# Nanobody mutations against bacterial DNA polymerase subunit beta

Target, DNA polymerase subunit beta (possibly a single domain): MNRHAIEKLLAAHRAELGALGVRALSVFGSVARNEAGPQSDVDLLVEFEGTADFDRYMDLKFYLEDLLGRRVDLVTRGALRPRLQQIVEREAVRVA

Starting nanobody, numbered sequentially along the chain: EVQLVESGGGLVQAGGSLGLSCSASGLSPGYSLRGWYRQAPGKQREFVARINRVGTTDYADTVKGRFTISRDNAKNTVYLQMNSLKPEDTAVYYCSSSRFGRPDYWGQGTLVTVSS

A model of the two together, with the target as the first chain:
Amino acid sequence: MNRHAIEKLLAAHRAELGALGVRALSVFGSVARNEAGPQSDVDLLVEFEGTADFDRYMDLKFYLEDLLGRRVDLVTRGALRPRLQQIVEREAVRVA
Amino acid sequence: EVQLVESGGGLVQAGGSLGLSCSASGLSPGYSLRGWYRQAPGKQREFVARINRVGTTDYADTVKGRFTISRDNAKNTVYLQMNSLKPEDTAVYYCSSSRFGRPDYWGQGTLVTVSS
């Protein structure tokens, strides 16, 4: 699944993402670079409305994996390590 | 019409094992989050395990390491393998399905009794 297909699918489900507490969602990594293979995981950066906890994170991860049919590496902005922060700043694309 | 049907419940001695299954029919494609919950007499229904379309699992702390959820997508069936059973695992076990978050559909339940 390429970046455009992911953007289109997530845009069609903004109401559900909002109900799960998502303020912003961005793709990075191989999907953002258009280098993803057919079985590549999808790297997503999430910003939640208000406080994020483990239950909210897991609910969103399960939803996104069901929706995309692919494994999702879901990262919160507060959990970005410096190396990953540089990668995200260079290549992340807002998708919702 | 959506139908979730549990099977495999029964009486088992403490320390024993029991496998539950749940077949589904009539589910729309987006109802792929499957789970197991349980309710002991006089208690609230509690989460046990869940599994999504891609096979990612989540377990209640009280069952981690003893229970395993799995799925067979070709049969629209989820399973709960319960090992090292304790009397406090005695409950009616319900399978569930949802689009996301809280369950939207429930089975009628299957009774598991663990004797000491």

All structures and changes in binding described here are computed predictions, not measurements.

## The CDR loops facing target Tyr63 and Asp66

Step 1 puts R99F into CDR3 of the starting design, and predicted binding is reduced. Binder Arg99 only grazes target Tyr63 and Asp66, and the phenylalanine keeps just the faint contact with Tyr63. The ring finds no real packing, and a loose attraction between the arginine and the acidic Asp66 may be lost. The mutation is dropped.

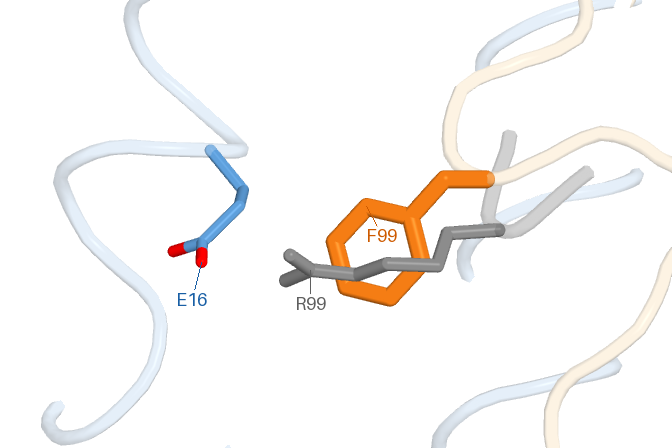
R99F is shown with target Glu16, with the old side chain in gray, the new one in orange and the target in blue. Throughout, dashed lines are the polar contacts of just the one model drawn; the text counts only contacts that most of the models share.

In step 2, the CDR1 mutation S32N is predicted to be neutral. Binder Ser32 hydrogen-bonds to target Asp66, whereas the larger asparagine rests against that residue. Elsewhere, binder Thr56 loses its hydrogen bond to target Arg71. The new packing seems to offset the lost bonds, and the starting design stays in place.

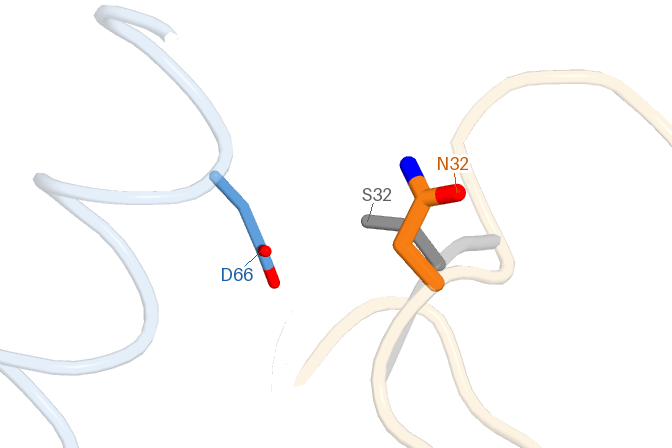
S32N is shown with target Asp66.

Step 3 combines R53K in CDR2 with F100P in CDR3 and leaves predicted binding unchanged. Lysine preserves the arginine's positive charge, along with its hydrogen bonds and packing with target Asp66. Proline lies against target Glu16, Leu20 and Tyr63, as the phenylalanine does. Binder Asn52 adds a hydrogen bond to the backbone of target Phe62, with no net benefit. Neither mutation is carried forward.

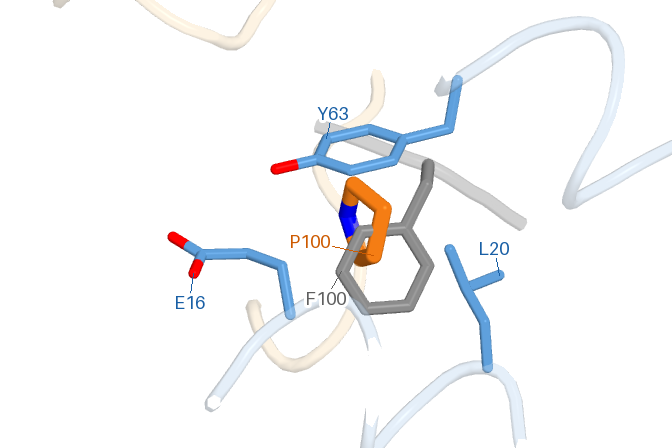
F100P is shown with target Glu16, Leu20 and Tyr63, with the old binder overlaid on the new pose.

## Around target Phe62 and Asp59

With D58L in CDR2, step 4, computed binding goes up. Binder Asp58 holds a charged group against target Phe62, while leucine contacts both that ring and target Phe54. A hydrocarbon side chain probably suits this aromatic patch better, since it avoids the cost of stripping water from a carboxylate. Binder Asn52 also gains a hydrogen bond to the backbone of target Phe62 and contact with target Asp66. This variant becomes the best design so far.

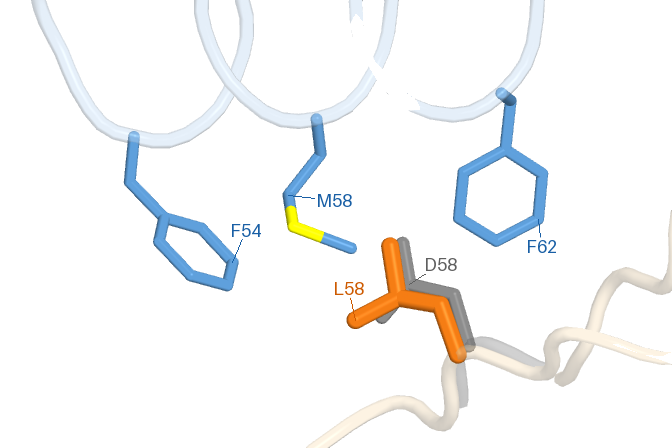
D58L is shown with target Phe54, Met58 and Phe62.

Step 5 pairs L33R in CDR1 with T56D in CDR2, and predicted binding is sharply reduced. Beforehand, binder Leu33 and Thr56 both lie against target Phe62, and Thr56 hydrogen-bonds to target Glu65. The variant cannot be placed reliably on the target, so its contacts are unknown. Charges beside the ring, or an aspartate facing Glu65, are plausible causes, but the two mutations cannot be separated. Both are discarded.

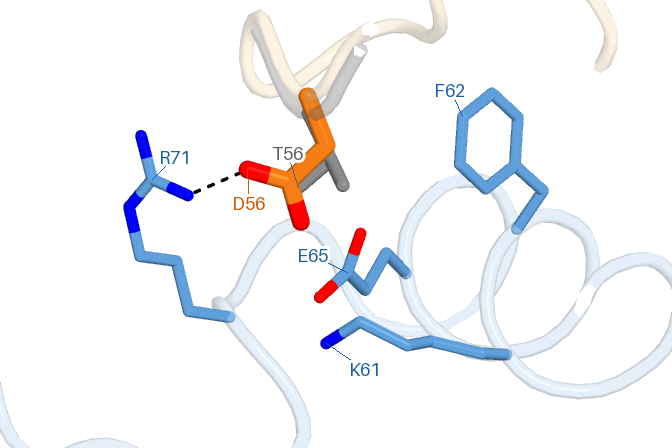
T56D is shown with target Lys61, Phe62, Glu65 and Arg71.

In step 6, R50K in CDR2 and G101L in CDR3 are together predicted to be beneficial. Binder Lys50 retains the arginine's salt bridge to target Asp59 and its contact with target Phe62. Binder Gly101 hardly reaches Asp59, whereas leucine settles against both Asp59 and target Leu20. Binder Leu33 gains contact with target Asp66, while binder Thr56 and Leu58 draw away from target Phe62 and Phe54, respectively. The added nonpolar contact with Leu20 is an appealing explanation, although neither mutation is tested alone. Both join D58L in the best design so far.

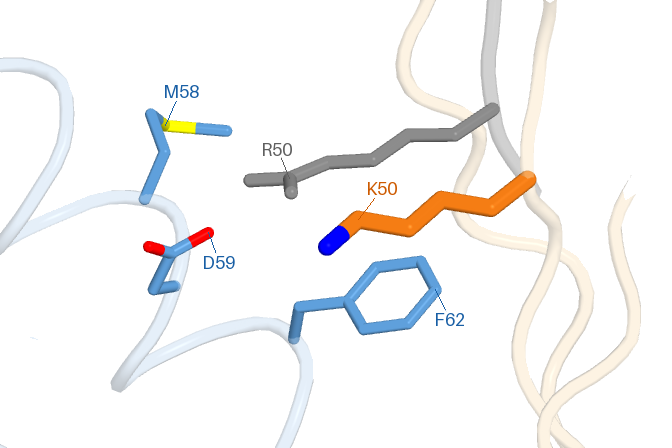
R50K is shown with target Met58, Asp59 and Phe62.

Step 7 makes L101D, and computed binding goes down steeply. The aspartate still touches target Asp59 but gives up the leucine's contact with target Leu20, and binder Leu33 and Asn52 lose contacts too. Two negative charges now sit close together, so repulsion probably adds to the cost of the lost packing. Binder Leu101 is retained.

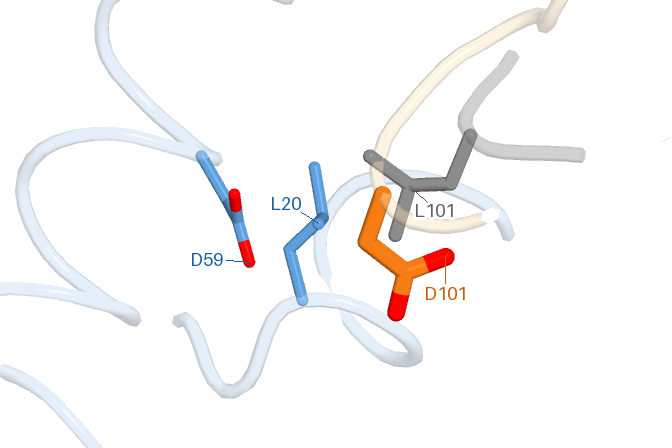
L101D is shown with target Leu20 and Asp59.

## CDR2 along the target helix and adjoining loop

V54Q, in step 8, is predicted to be strongly deleterious. Binder Val54 nestles against target Glu65, Gly69 and Arg70, where the helix gives way to a loop, and its backbone hydrogen-bonds to target Arg71. Glutamine keeps all of these, so the local contacts do not explain the drop. Nearby, binder Arg53 loses its hydrogen bond to the backbone of target Asp66, and binder Thr56 loses one to Arg71. The longer, polar side chain may unsettle its neighbours, and it is not kept.

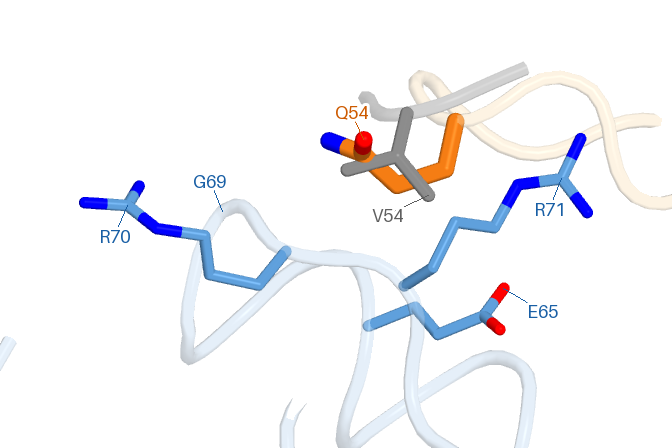
V54Q is shown with target Glu65, Gly69, Arg70 and Arg71.

Step 9 introduces N52Y, which greatly reduces predicted binding. Binder Asn52 fits against target Phe62 and Asp66, with hydrogen bonds to the Phe62 backbone and to target Glu65. No dependable bound arrangement emerges for the tyrosine variant. A bulky ring may not fit so close to the helix, and the best design so far is unchanged.

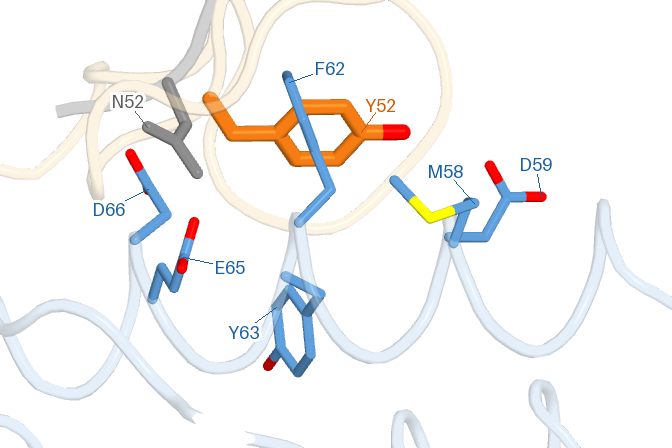
N52Y is overlaid on the earlier design's pose, with target Met58, Asp59, Phe62, Tyr63, Glu65 and Asp66.

Step 10 tries V54N, and computed binding falls a long way. The position of this variant on the target is too uncertain to tell whether the valine's contacts with the loop survive. Amides of two different lengths fare badly here, which suggests that the site prefers the compact, branched, nonpolar shape of valine. Binder Val54 stays.

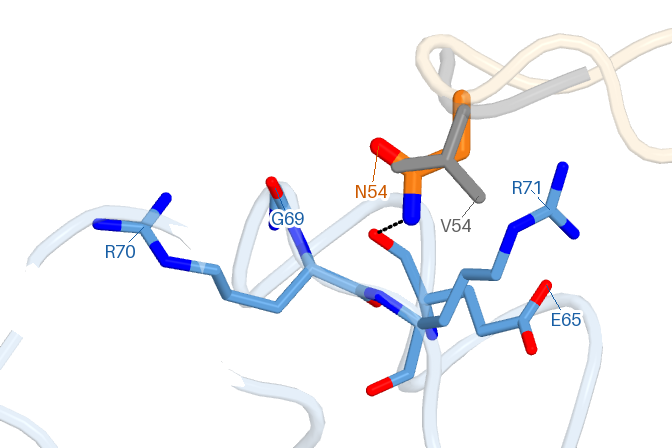
V54N is shown with target Glu65, Gly69, Arg70 and Arg71.

In step 11, I51W is predicted to be harmful. Binder residue 51 only brushes target Phe62, whether it is isoleucine or tryptophan. The differences lie around CDR1, where binder Ser32 loses its hydrogen bond to target Asp66 and binder Leu33 leaves both Phe62 and Asp66. A new salt bridge from binder Arg34 to Asp66 does not make up the difference. The large ring may act indirectly by shifting the nanobody's own loops, and the mutation is set aside.

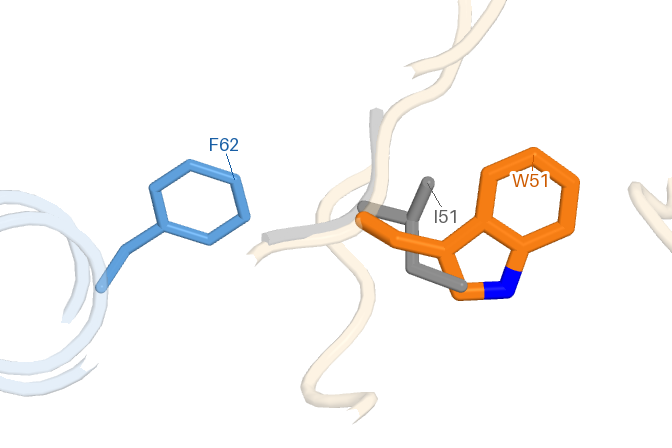
I51W is shown with target Phe62.

Step 12, K50M, leaves predicted binding about the same. Binder Lys50 forms a salt bridge with target Asp59 and leans on target Phe62, while methionine makes no lasting contact with the target. Binder Leu33 and Asn52 also lose contacts. In exchange, binder Arg53 forms a salt bridge with target Asp66, and binder Thr56 and Leu58 regain their aromatic partners. The lysine's salt bridge thus appears replaceable, but with no gain from methionine, Lys50 remains.

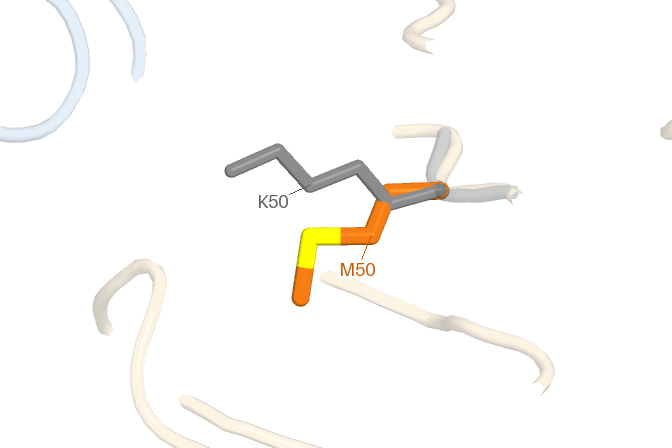
K50M is shown with the old binder overlaid on the new pose and no target residue near enough to draw.

## The CDR loops around target Phe62, Tyr63 and Asp66

Step 13 combines L33M and R53E, and computed binding goes down. Binder Met33 keeps the leucine's contact with target Phe62 but not with target Asp66. Binder Glu53 still touches Asp66 and bonds to it through its own backbone, but it lacks the arginine's hydrogen bonds to the backbones of target Asp66 and Leu67. It also brings a negative charge close to Asp66. This charge reversal is a plausible cause, though L33M may contribute, and neither is adopted.

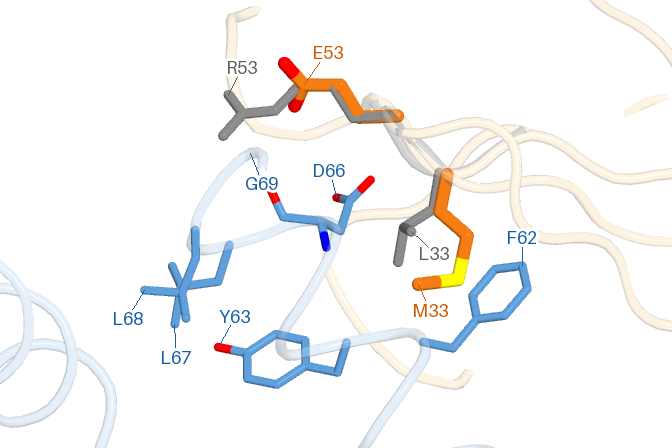
R53E and L33M are shown with target Phe62, Tyr63, Asp66, Leu67, Leu68 and Gly69.

Step 14 combines S32N and N52G, and predicted binding is improved. Binder Asn32 hydrogen-bonds to target Asp66, as the serine does, and also packs against it. Binder Gly52 gives up the asparagine's hydrogen bonds and merely skims target Phe62. Around it, binder Arg53, Thr56 and Leu58 gain packing with target Gly69, Phe62 and Phe54, respectively, although some contacts go, including the bond from the Arg53 backbone to Asp66.

Glycine's flexibility may let CDR2 settle more snugly. S32N alone is neutral in step 2, but on a different background, so the gain belongs to the pair. Both enter the best design so far.

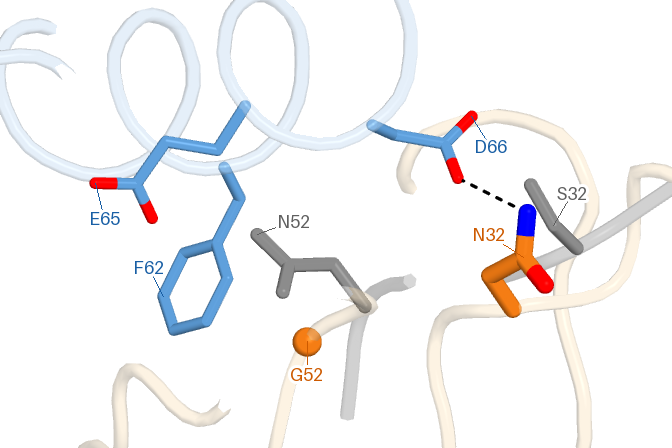
N52G and S32N are shown with target Phe62, Glu65 and Asp66.

In step 15, I51V with G52A is predicted to be very harmful. Binder residue 51 remains at the fringe of target Phe62, while the alanine now presses on that residue. Binder Arg53 loses its packing with target Asp66 and Gly69 and its bond to the Asp66 backbone. The added methyl group may displace the loop, but size alone is not a sufficient explanation, since the larger asparagine is accommodated in earlier designs. I51V may also matter, and both mutations are dropped.

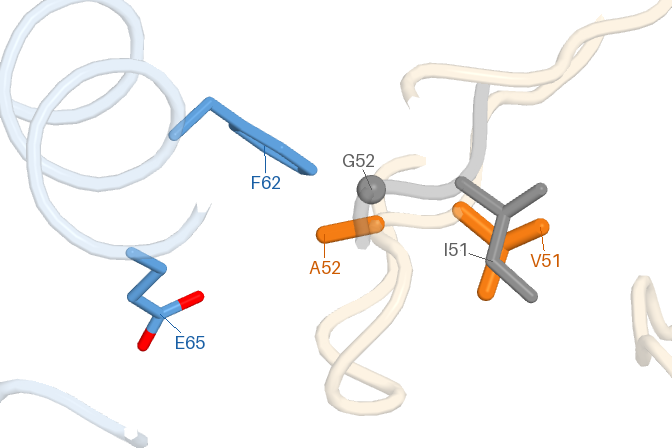
G52A and I51V are shown with target Phe62 and Glu65.

Step 16 brings in G52Y and F100L, and predicted binding is greatly reduced. Before the change, binder Gly52 lies just within reach of target Phe62, and binder Phe100 rests on target Leu20 and Tyr63. The variant gives no trustworthy model of the complex. Tyrosine at position 52 has the same effect alone in step 9, which makes it the likelier cause and leaves the effect of F100L unknown. Neither is kept.

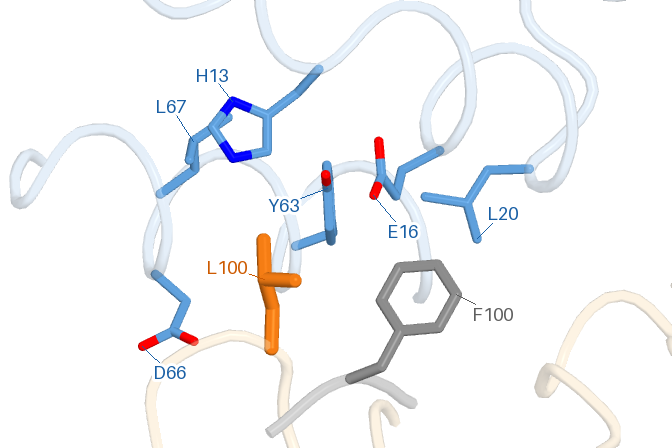
F100L is shown with target His13, Glu16, Leu20, Tyr63, Asp66 and Leu67.

## The interface as a whole

The best design overall comes from step 14 and carries S32N, R50K, N52G, D58L and G101L. Its predicted binding is greatly improved over the start, and its interface is modelled with confidence.

Final sequence: EVQLVESGGGLVQAGGSLGLSCSASGLSPGYNLRGWYRQAPGKQREFVAKIGRVGTTLYADTVKGRFTISRDNAKNTVYLQMNSLKPEDTAVYYCSSSRFLRPDYWGQGTLVTVSS

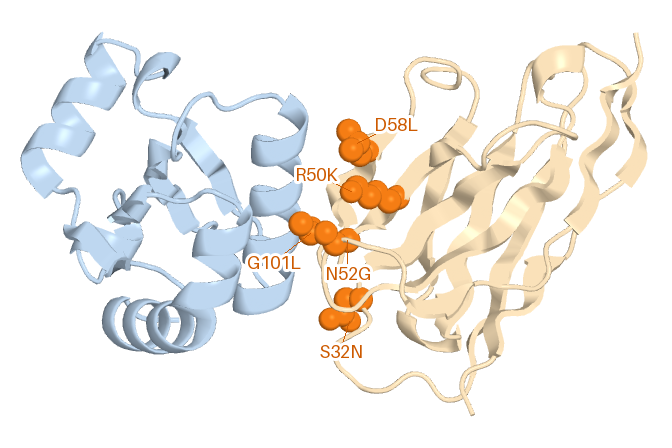
The whole final complex is shown with the target in pale blue, the binder in pale orange and the side chains that differ from the start as orange spheres.

The predictions favor a binder that covers the target's exposed hydrophobic residues with nonpolar side chains. Binder Leu33 and Leu58 lie on target Phe62, with Leu58 extending to target Phe54 and Met58. Binder Phe100 and Leu101 cover target Leu20, and Phe100 also meets target Tyr63, a role that proline fills in one paired change. At the target loop from Gly69 to Arg71, valine is preferred at binder position 54.

Toward the target's acidic residues, the predictions favor hydrogen-bond donors and positive charges. These are asparagine or serine at binder position 32 and arginine or lysine at 53 for target Asp66, and threonine at binder position 56 for target Glu65. Binder Lys50 pairs with target Asp59, though methionine does about as well. Binder position 52 fares best as glycine, in company with Asn32.

The changes to avoid, by these predictions, are aspartate at binder position 58 or 101, an amide at 54, and aromatic rings at 51, 52 or 99. Glu53, Asp56, Arg33 and Ala52 in the binder are also suspect, although each appears only alongside another mutation.